Q: What surface does this nanobody cover on its target, a DUF4279 domain-containing protein from Salinibacter?

The target sequence is: MPDDASNEPVRFGFSATLRVLCAADRHDEIETVTGLTPTHQHEHGDPGLLGRPWPKDLWVLESPLPRGAPLDKHLGGLWERVQPHQAFFRELAAEDGIDVDLFCGYRSDCAECGFEVQPEALEIVQALPIPLEVSVVFE

The starting binder is: QVQLVESGGGMVQPGGSLRLSCAASGFTVYGSFMSWVRRAPGKGPEWVSYIYLGSDTTIYADSVKGRFTISRDNAKNTLYLQMNSLKPEDTALYYCAREFFEGGELIEYWGQGTQVTVSS

Predicted complex (target, then binder):
Amino acid sequence: MPDDASNEPVRFGFSATLRVLCAADRHDEIETVTGLTPTHQHEHGDPGLLGRPWPKDLWVLESPLPRGAPLDKHLGGLWERVQPHQAFFRELAAEDGIDVDLFCGYRSDCAECGFEVQPEALEIVQALPIPLEVSVVFE
Amino acid sequence: QVQLVESGGGMVQPGGSLRLSCAASGFTVYGSFMSWVRRAPGKGPEWVSYIYLGSDTTIYADSVKGRFTISRDNAKNTLYLQMNSLKPEDTALYYCAREFFEGGELIEYWGQGTQVTVSS
Repeated sequence: MPDDASNEPVRFGFSATLRVLCAADRHDEIETVTGLTPTHQHEHGDPGLLGRPWPKDLWVLESPLPRGAPLDKHLGGLWERVQPHQAFFRELAAEDGIDVDLFCGYRSDCAECGFEVQPEALEIVQALPIPLEVSVVFE
Repeated sequence: QVQLVESGGGMVQPGGSLRLSCAASGFTVYGSFMSWVRRAPGKGPEWVSYIYLGSDTTIYADSVKGRFTISRDNAKNTLYLQMNSLKPEDTALYYCAREFFEGGELIEYWGQGTQVTVSS
């Protein structure tokens, strides 16, 4: 185990993040065209932890809602911000060398829990179109 | 609880092969940013390989490119590192790590490591 490790705090509920991974410098274009401020970004070659270079550019926009909010609200909120720029994100998602997806987290301490997604909350996935990925963790 | 457990290390002759495993619990490996990192005796840690966003994005350090292959088995929730054409300089303690961004911060989890020794 490396000398410096962090523990993940237990955070029950939902999260949703639009992720753009690309081989070239596209961060300026995303921000110039859309005006969206990413929750996080880095460029390929930037030093990560342990000094390792990041292998690809990453641009992410995370729903700002608390984890207790329903997944529908996380998705709807992202869609409100992304919808005015959907043509741009659609072009990015279709481009070779660029991966765009919507990553959702669900952490629960209930073995028989689940969630429901209303059709309107799926507009972001259909419009771009992009994969919806769900990571489910039960404790 | 989030947990990463590496296995599959051992002693091997130069030119041999090993497959390392990283069994994950408390999260799914699919869609995660996961990596292999190694620490050779007397040296600092060196990243070996990354896997991003499903199986479409895999990245390797120059020193292992063409010899090592990172992969995953979603049904077993396990990350793998296939190591071929092993050299003495590949001798190290190998860790798997999970990284993700939450609230703009990078969060990391690490396993305990599995030892690989390449010697004649």

A: It covers a surface made mostly of strands, mixing hydrophobic and charged side chains. The binder's framework, CDR2 and CDR3 gather around the target stretch from L49 to K56, while CDR1 reaches target R19. Numbering is sequential along each chain and follows no antibody scheme. All structures and effects here come from computed predictions of how the chains fit together, and none is measured.

Q: What does E102F, in the binder's CDR3, do?

A: It is predicted to leave binding about the same. The glutamate forms salt bridges with target R11 and R67, whereas phenylalanine lies against target F14, S15, R67, G105 and R107. The new packing may offset the lost charge pairs. E102 stays.

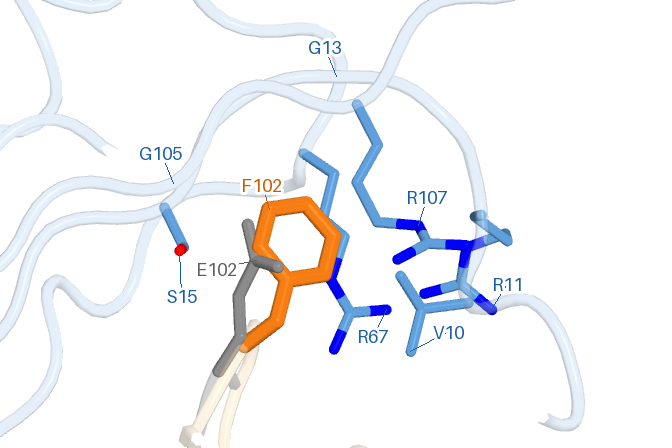
E102F near target R11, S15, R67 and R107, with the old binder overlaid on the new pose, the old side chain gray, the new one orange and target residues blue. The close-ups each come from a single predicted structure, whose polar contacts are dashed; the text counts only contacts that most of the models share.

Q: And E99T, in the same loop?

A: Predicted binding hardly changes, so the starting design stands. Threonine gives up a salt bridge to target R52 and rests on target W54. The binder shifts and picks up other contacts, including F33 with target L21, which may compensate.

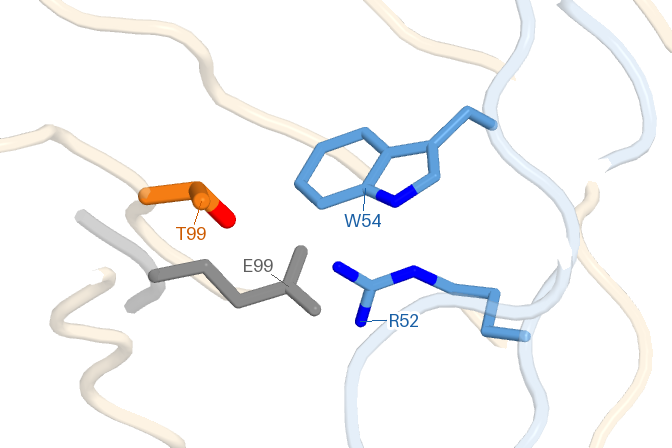
E99T beside target R52 and W54.

Q: How does the candidate with Y50L in CDR2 fare?

A: It is predicted to strengthen binding and becomes the best design so far. Tyrosine touches target R52 and P55; leucine keeps both and adds target W54. The pose shifts, bringing hydrogen bonds from binder Y30 to target E133 and binder Y52 to target H42, though one to target E62 is lost. The smaller hydrophobic side chain may let the binder settle more snugly.

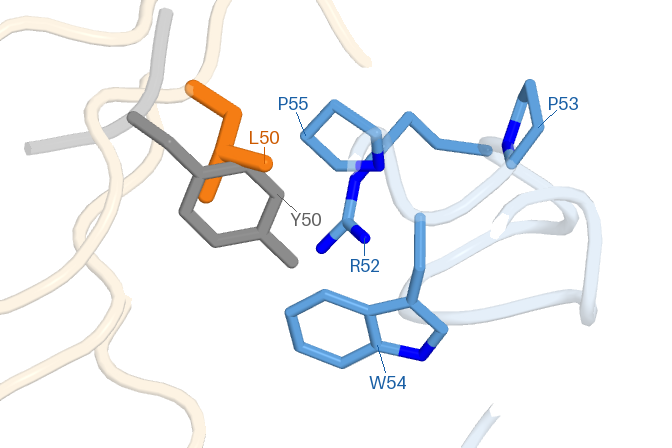
Y50L among target R52, P53, W54 and P55.

Q: With L50 in place, what about G26D in CDR1?

A: This substitution is predicted to weaken binding and is dropped. Neither residue does more than graze the target, but the binder moves. Despite some new contacts, it loses T28's packing against target S135 and Y30's hydrogen bond to target E133, suggesting an indirect effect through the loop's shape.

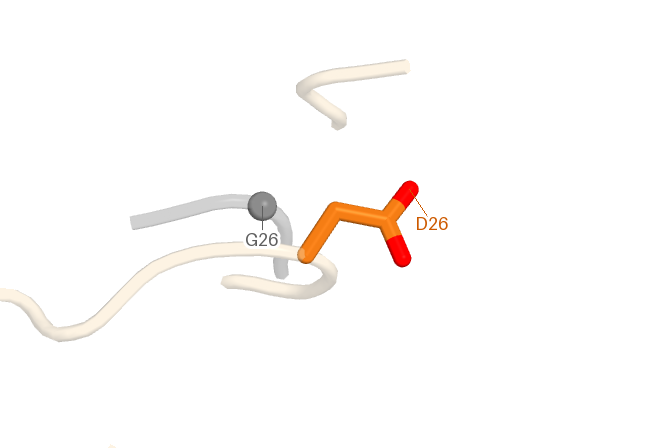
G26D, with the old binder overlaid on the new pose and no target residue near enough to draw.

Q: What happens with L53P in CDR2?

A: No real change in binding is predicted, and L53 remains. Leucine leans on target R19, which proline only brushes, and contacts elsewhere with target H42 and K56 disappear. These interactions seem to contribute little in this pose.

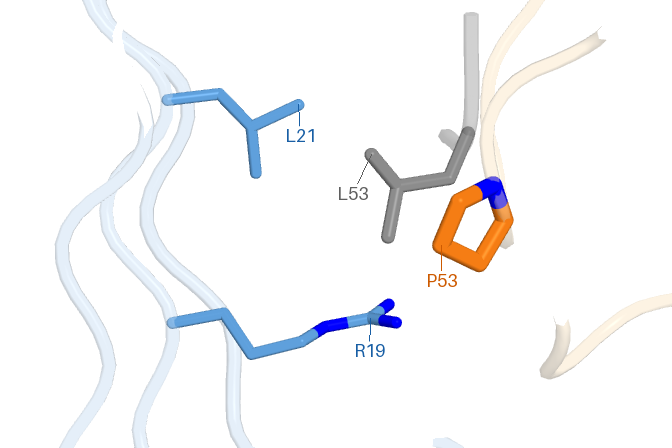
L53P next to target R19 and L21.

Q: What about E99M in CDR3?

A: It is predicted to weaken binding greatly, so E99 stays. Here the glutamate pairs with target R52, hydrogen-bonds to the backbone of target L49 and packs against target L49 and W54. The methionine candidate has no reliable pose, leaving the cause uncertain. Threonine is tolerated in the starting design, so lost charge alone may not explain it.

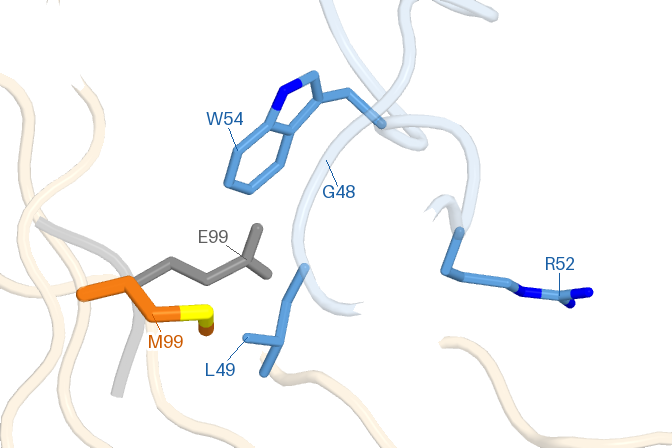
E99M with target G48, L49, R52 and W54.

Q: How does G54Y in CDR2 compare?

A: The substitution is predicted to strengthen binding, and it joins Y50L in the best design so far. Glycine has no consistent contact, while tyrosine lies against target D99 and D101 and hydrogen-bonds to the latter. A ring tipped with a hydroxyl plausibly suits this acidic patch. The pose also shifts: binder Y30 leaves target E133, and binder G26 forms a backbone hydrogen bond with target V136.

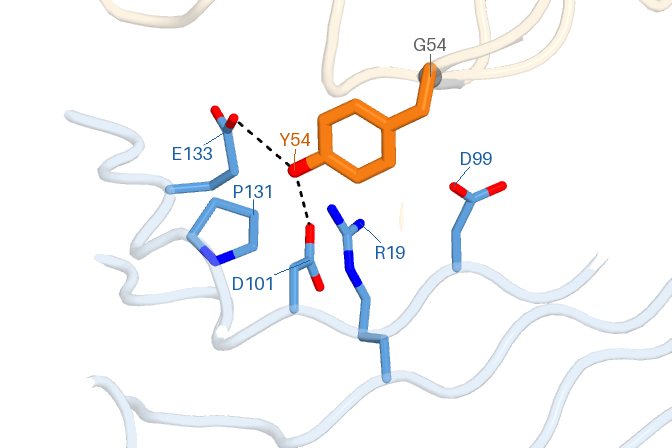
G54Y near target R19, D99, D101 and E133, with the old binder overlaid on the new pose.

Q: And T57F, further along CDR2?

A: A sharp weakening of binding is predicted, and T57 is kept. Threonine touches target P55 and K56, but phenylalanine retains only the proline. Hydrogen bonds from binder Q3 to target V136 and binder S35 to target R52 also go. The ring may be too bulky to fit without disturbing the wider interface.

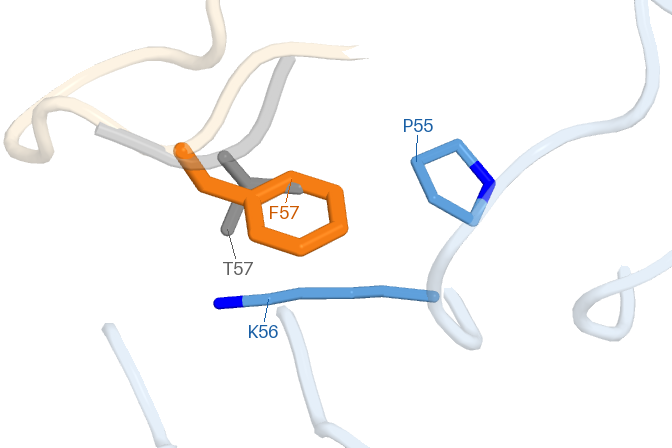
T57F beside target P55 and K56.

Q: What does E108S in CDR3 do?

A: It is predicted to strengthen binding and is carried forward. Both side chains touch target L49, so the local contact does not explain the gain. Elsewhere, binder W47, L50 and L106 gain packing with target P53, W54 and G48, respectively, while binder S35 and W110 lose contacts. A small, neutral residue may sit more easily than a charge beside the target's leucine.

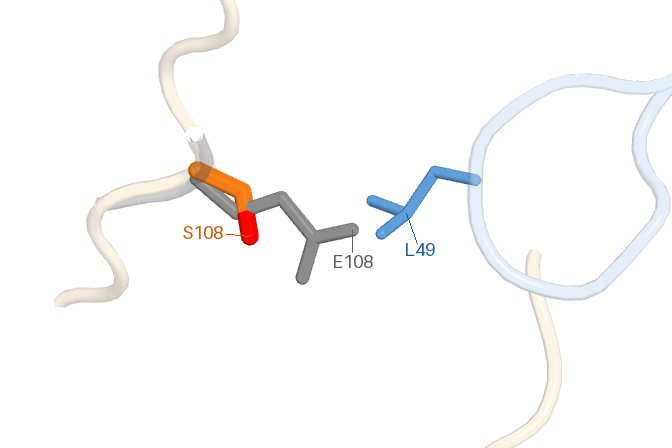
E108S next to target L49.

Q: Returning to binder position 54, what about Y54F?

A: This candidate is predicted to weaken binding substantially and is set aside. Phenylalanine still rests on target D99 and D101 but cannot make tyrosine's hydrogen bond to target D101. Since the two differ only by a hydroxyl, that bond is probably important.

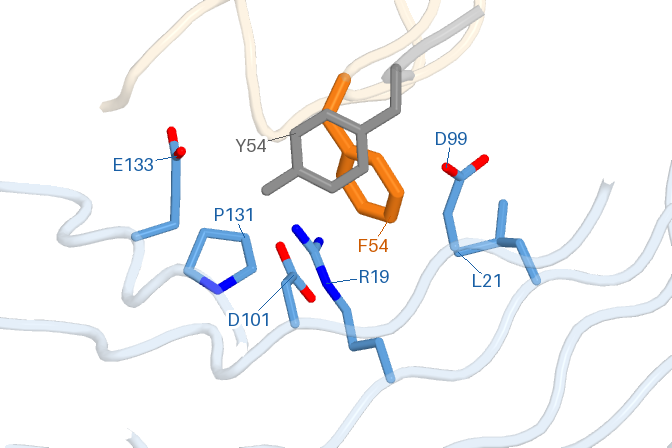
Y54F with target R19, D99, D101 and E133.

Q: And Y54H?

A: Histidine, too, is predicted to weaken binding greatly. It preserves the hydrogen bond to target D101 but loses the packing against both aspartates, and binder Y52 leaves target L21. Together, the two candidates suggest that this site needs both the packing and the polar tip. Y54 stays.

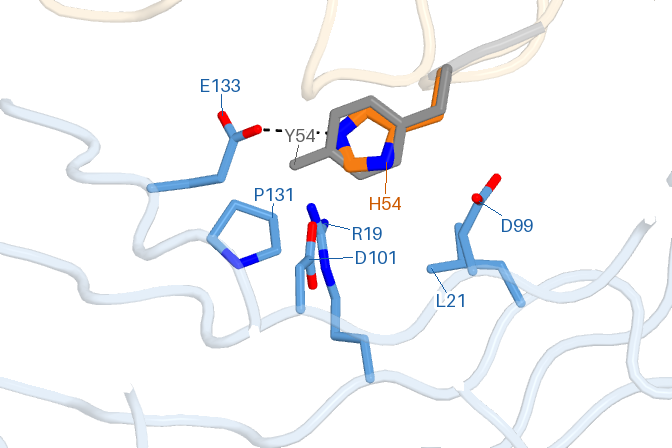
Y54H with target L21, D99, D101 and P131.

Q: What is the effect of F101R in CDR3?

A: Predicted binding weakens, so it is not adopted. Phenylalanine nestles among target H40, H42, W54 and L58, and arginine keeps only the first of these. A flexible, charged chain is probably a poor match for this aromatic and aliphatic patch.

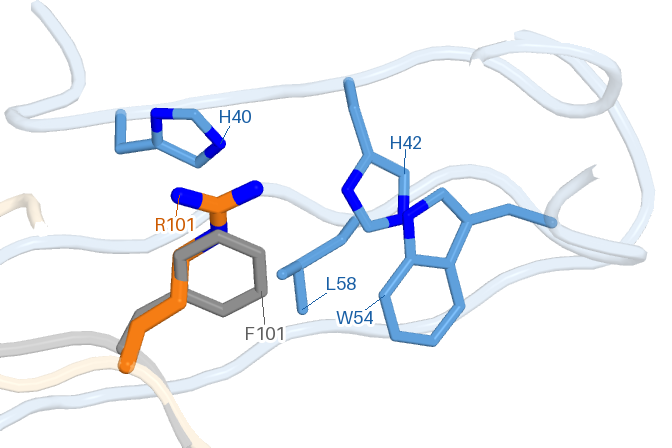
F101R among target H40, H42, W54 and L58.

Q: How about F101L?

A: That is also predicted to weaken binding, and F101 remains. Leucine holds on to target H40 and L58 but misses target H42 and W54. Hydrophobicity alone seems insufficient without the breadth of a ring.

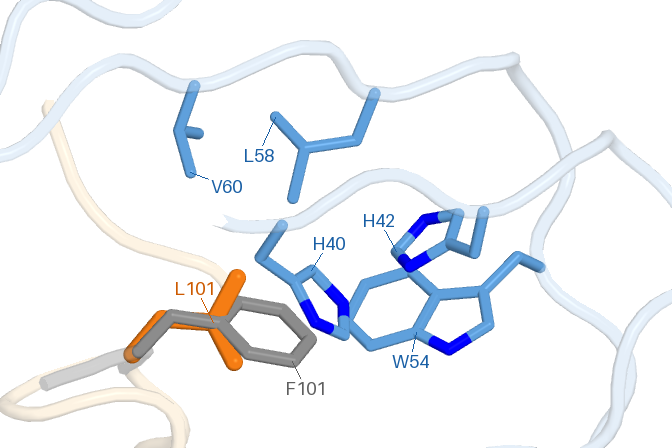
F101L among target H40, H42, W54, L58 and V60.

Q: And F101Y?

A: Binding is predicted to stay essentially level. Tyrosine retains phenylalanine's packing partners, supporting the idea that the ring matters. It adds hydrogen bonds to target H40 and H42 without evident benefit, perhaps because burying a hydroxyl has its own cost. The best design so far keeps F101.

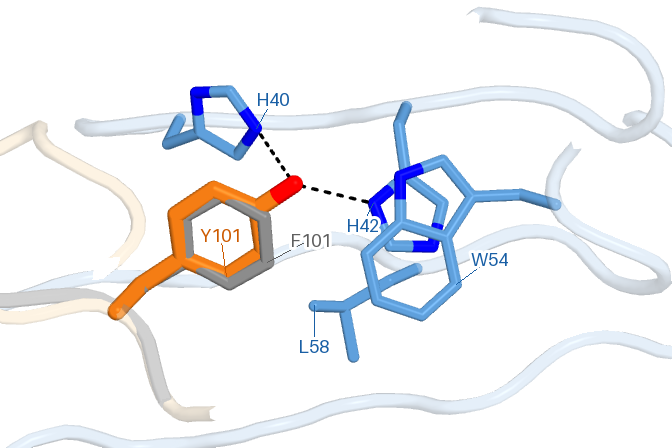
F101Y among target H40, H42, W54 and L58.

Q: What comes of I59E in CDR2?

A: It is predicted to weaken binding and is dropped. Isoleucine spans target R52, P53 and P55, whereas glutamate touches only the last and forms no salt bridge with the arginine. Nonpolar contact appears to suit these prolines better than a charge does.

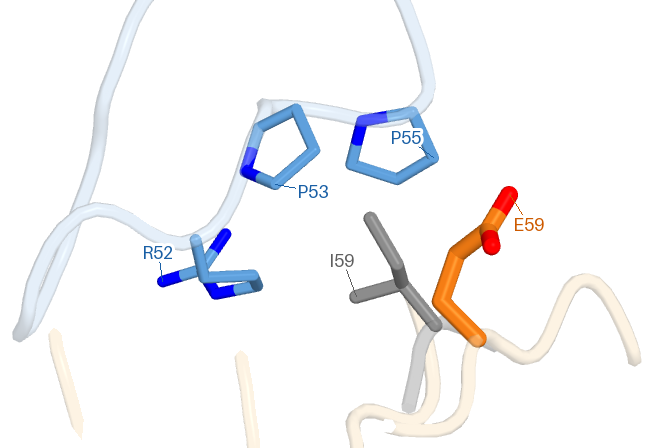
I59E beside target R52, P53 and P55.

Q: How does G26V in CDR1 fare?

A: Weaker binding is predicted, so G26 stays. Valine preserves the backbone hydrogen bond with target V136, and the contacts offer no clear explanation. As aspartate is also unfavorable here, the loop may need a backbone shape that glycine adopts most easily.

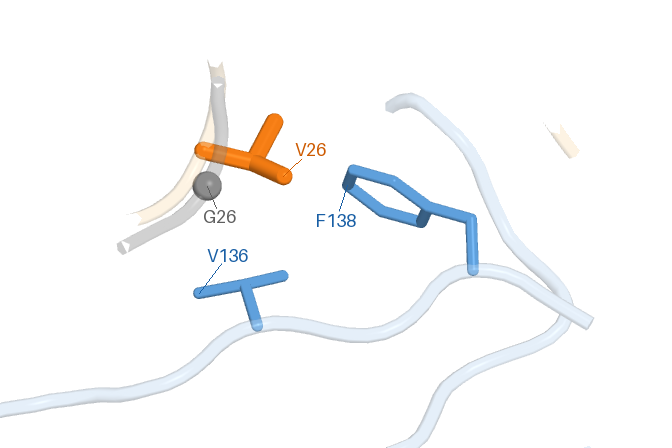
G26V near target V136 and F138.

Q: What about G31D, in the same loop?

A: It is predicted to weaken binding severely and is not kept. Glycine's backbone hydrogen bond to target R19 gives way to aspartate lying against target F103. Binder Q3 and G26 lose their hydrogen bonds to target V136, as does binder T28 to target E133. The added side chain seems to unseat CDR1.

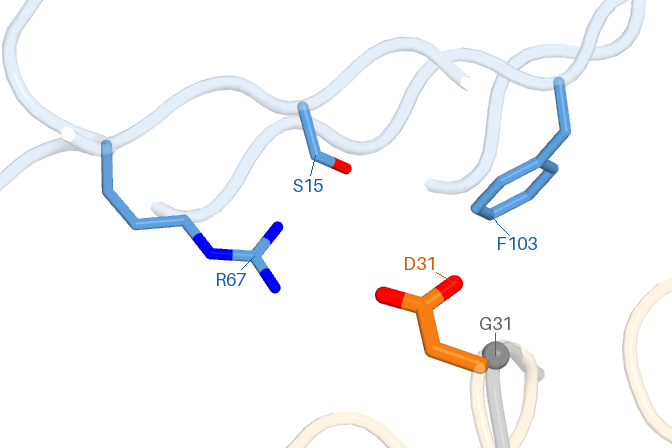
G31D near target S15, R67 and F103, with the old binder overlaid on the new pose.

Q: Which design is best overall?

A: The one carrying Y50L, G54Y and E108S, a combination predicted to strengthen binding greatly over the start, with a confidently modelled interface.

Its sequence is: QVQLVESGGGMVQPGGSLRLSCAASGFTVYGSFMSWVRRAPGKGPEWVSLIYLYSDTTIYADSVKGRFTISRDNAKNTLYLQMNSLKPEDTALYYCAREFFEGGELISYWGQGTQVTVSS

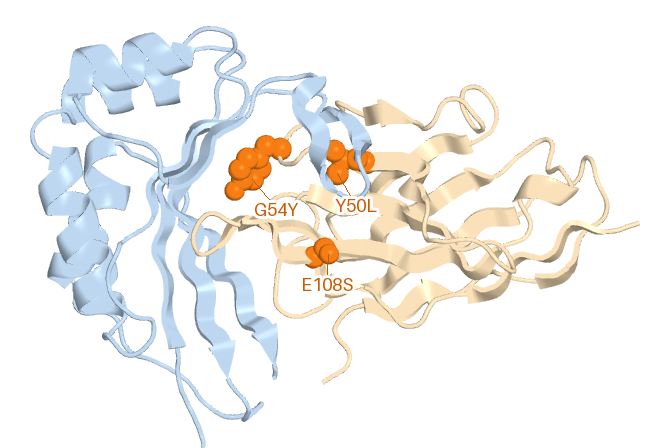
The whole final complex, with the target pale blue, the binder pale orange and the side chains that differ from the start as orange spheres.

Q: What does this target want from a binder?

A: The predictions favor tyrosine at binder position 54, both covering target D99 and D101 and hydrogen-bonding to the latter. They favor phenylalanine or tyrosine at binder position 101, against target H40, H42, W54 and L58. Along the target stretch from L49 to K56, they prefer a binder with aliphatic L50 and I59, compact T57 and small, neutral S108. In CDR1 they favor glycines at 26 and 31, whose backbones bond to the target.

They disfavor side chains on those glycines, a bulky ring at binder position 57, methionine at 99, glutamate at 59, and arginine or leucine at 101. Binder positions 53 and 102 look more forgiving, though each is judged on a single substitution. Overall, the predictions favor side chains that match the shape of their patch, and an extra hydrogen bond does not always add to that fit.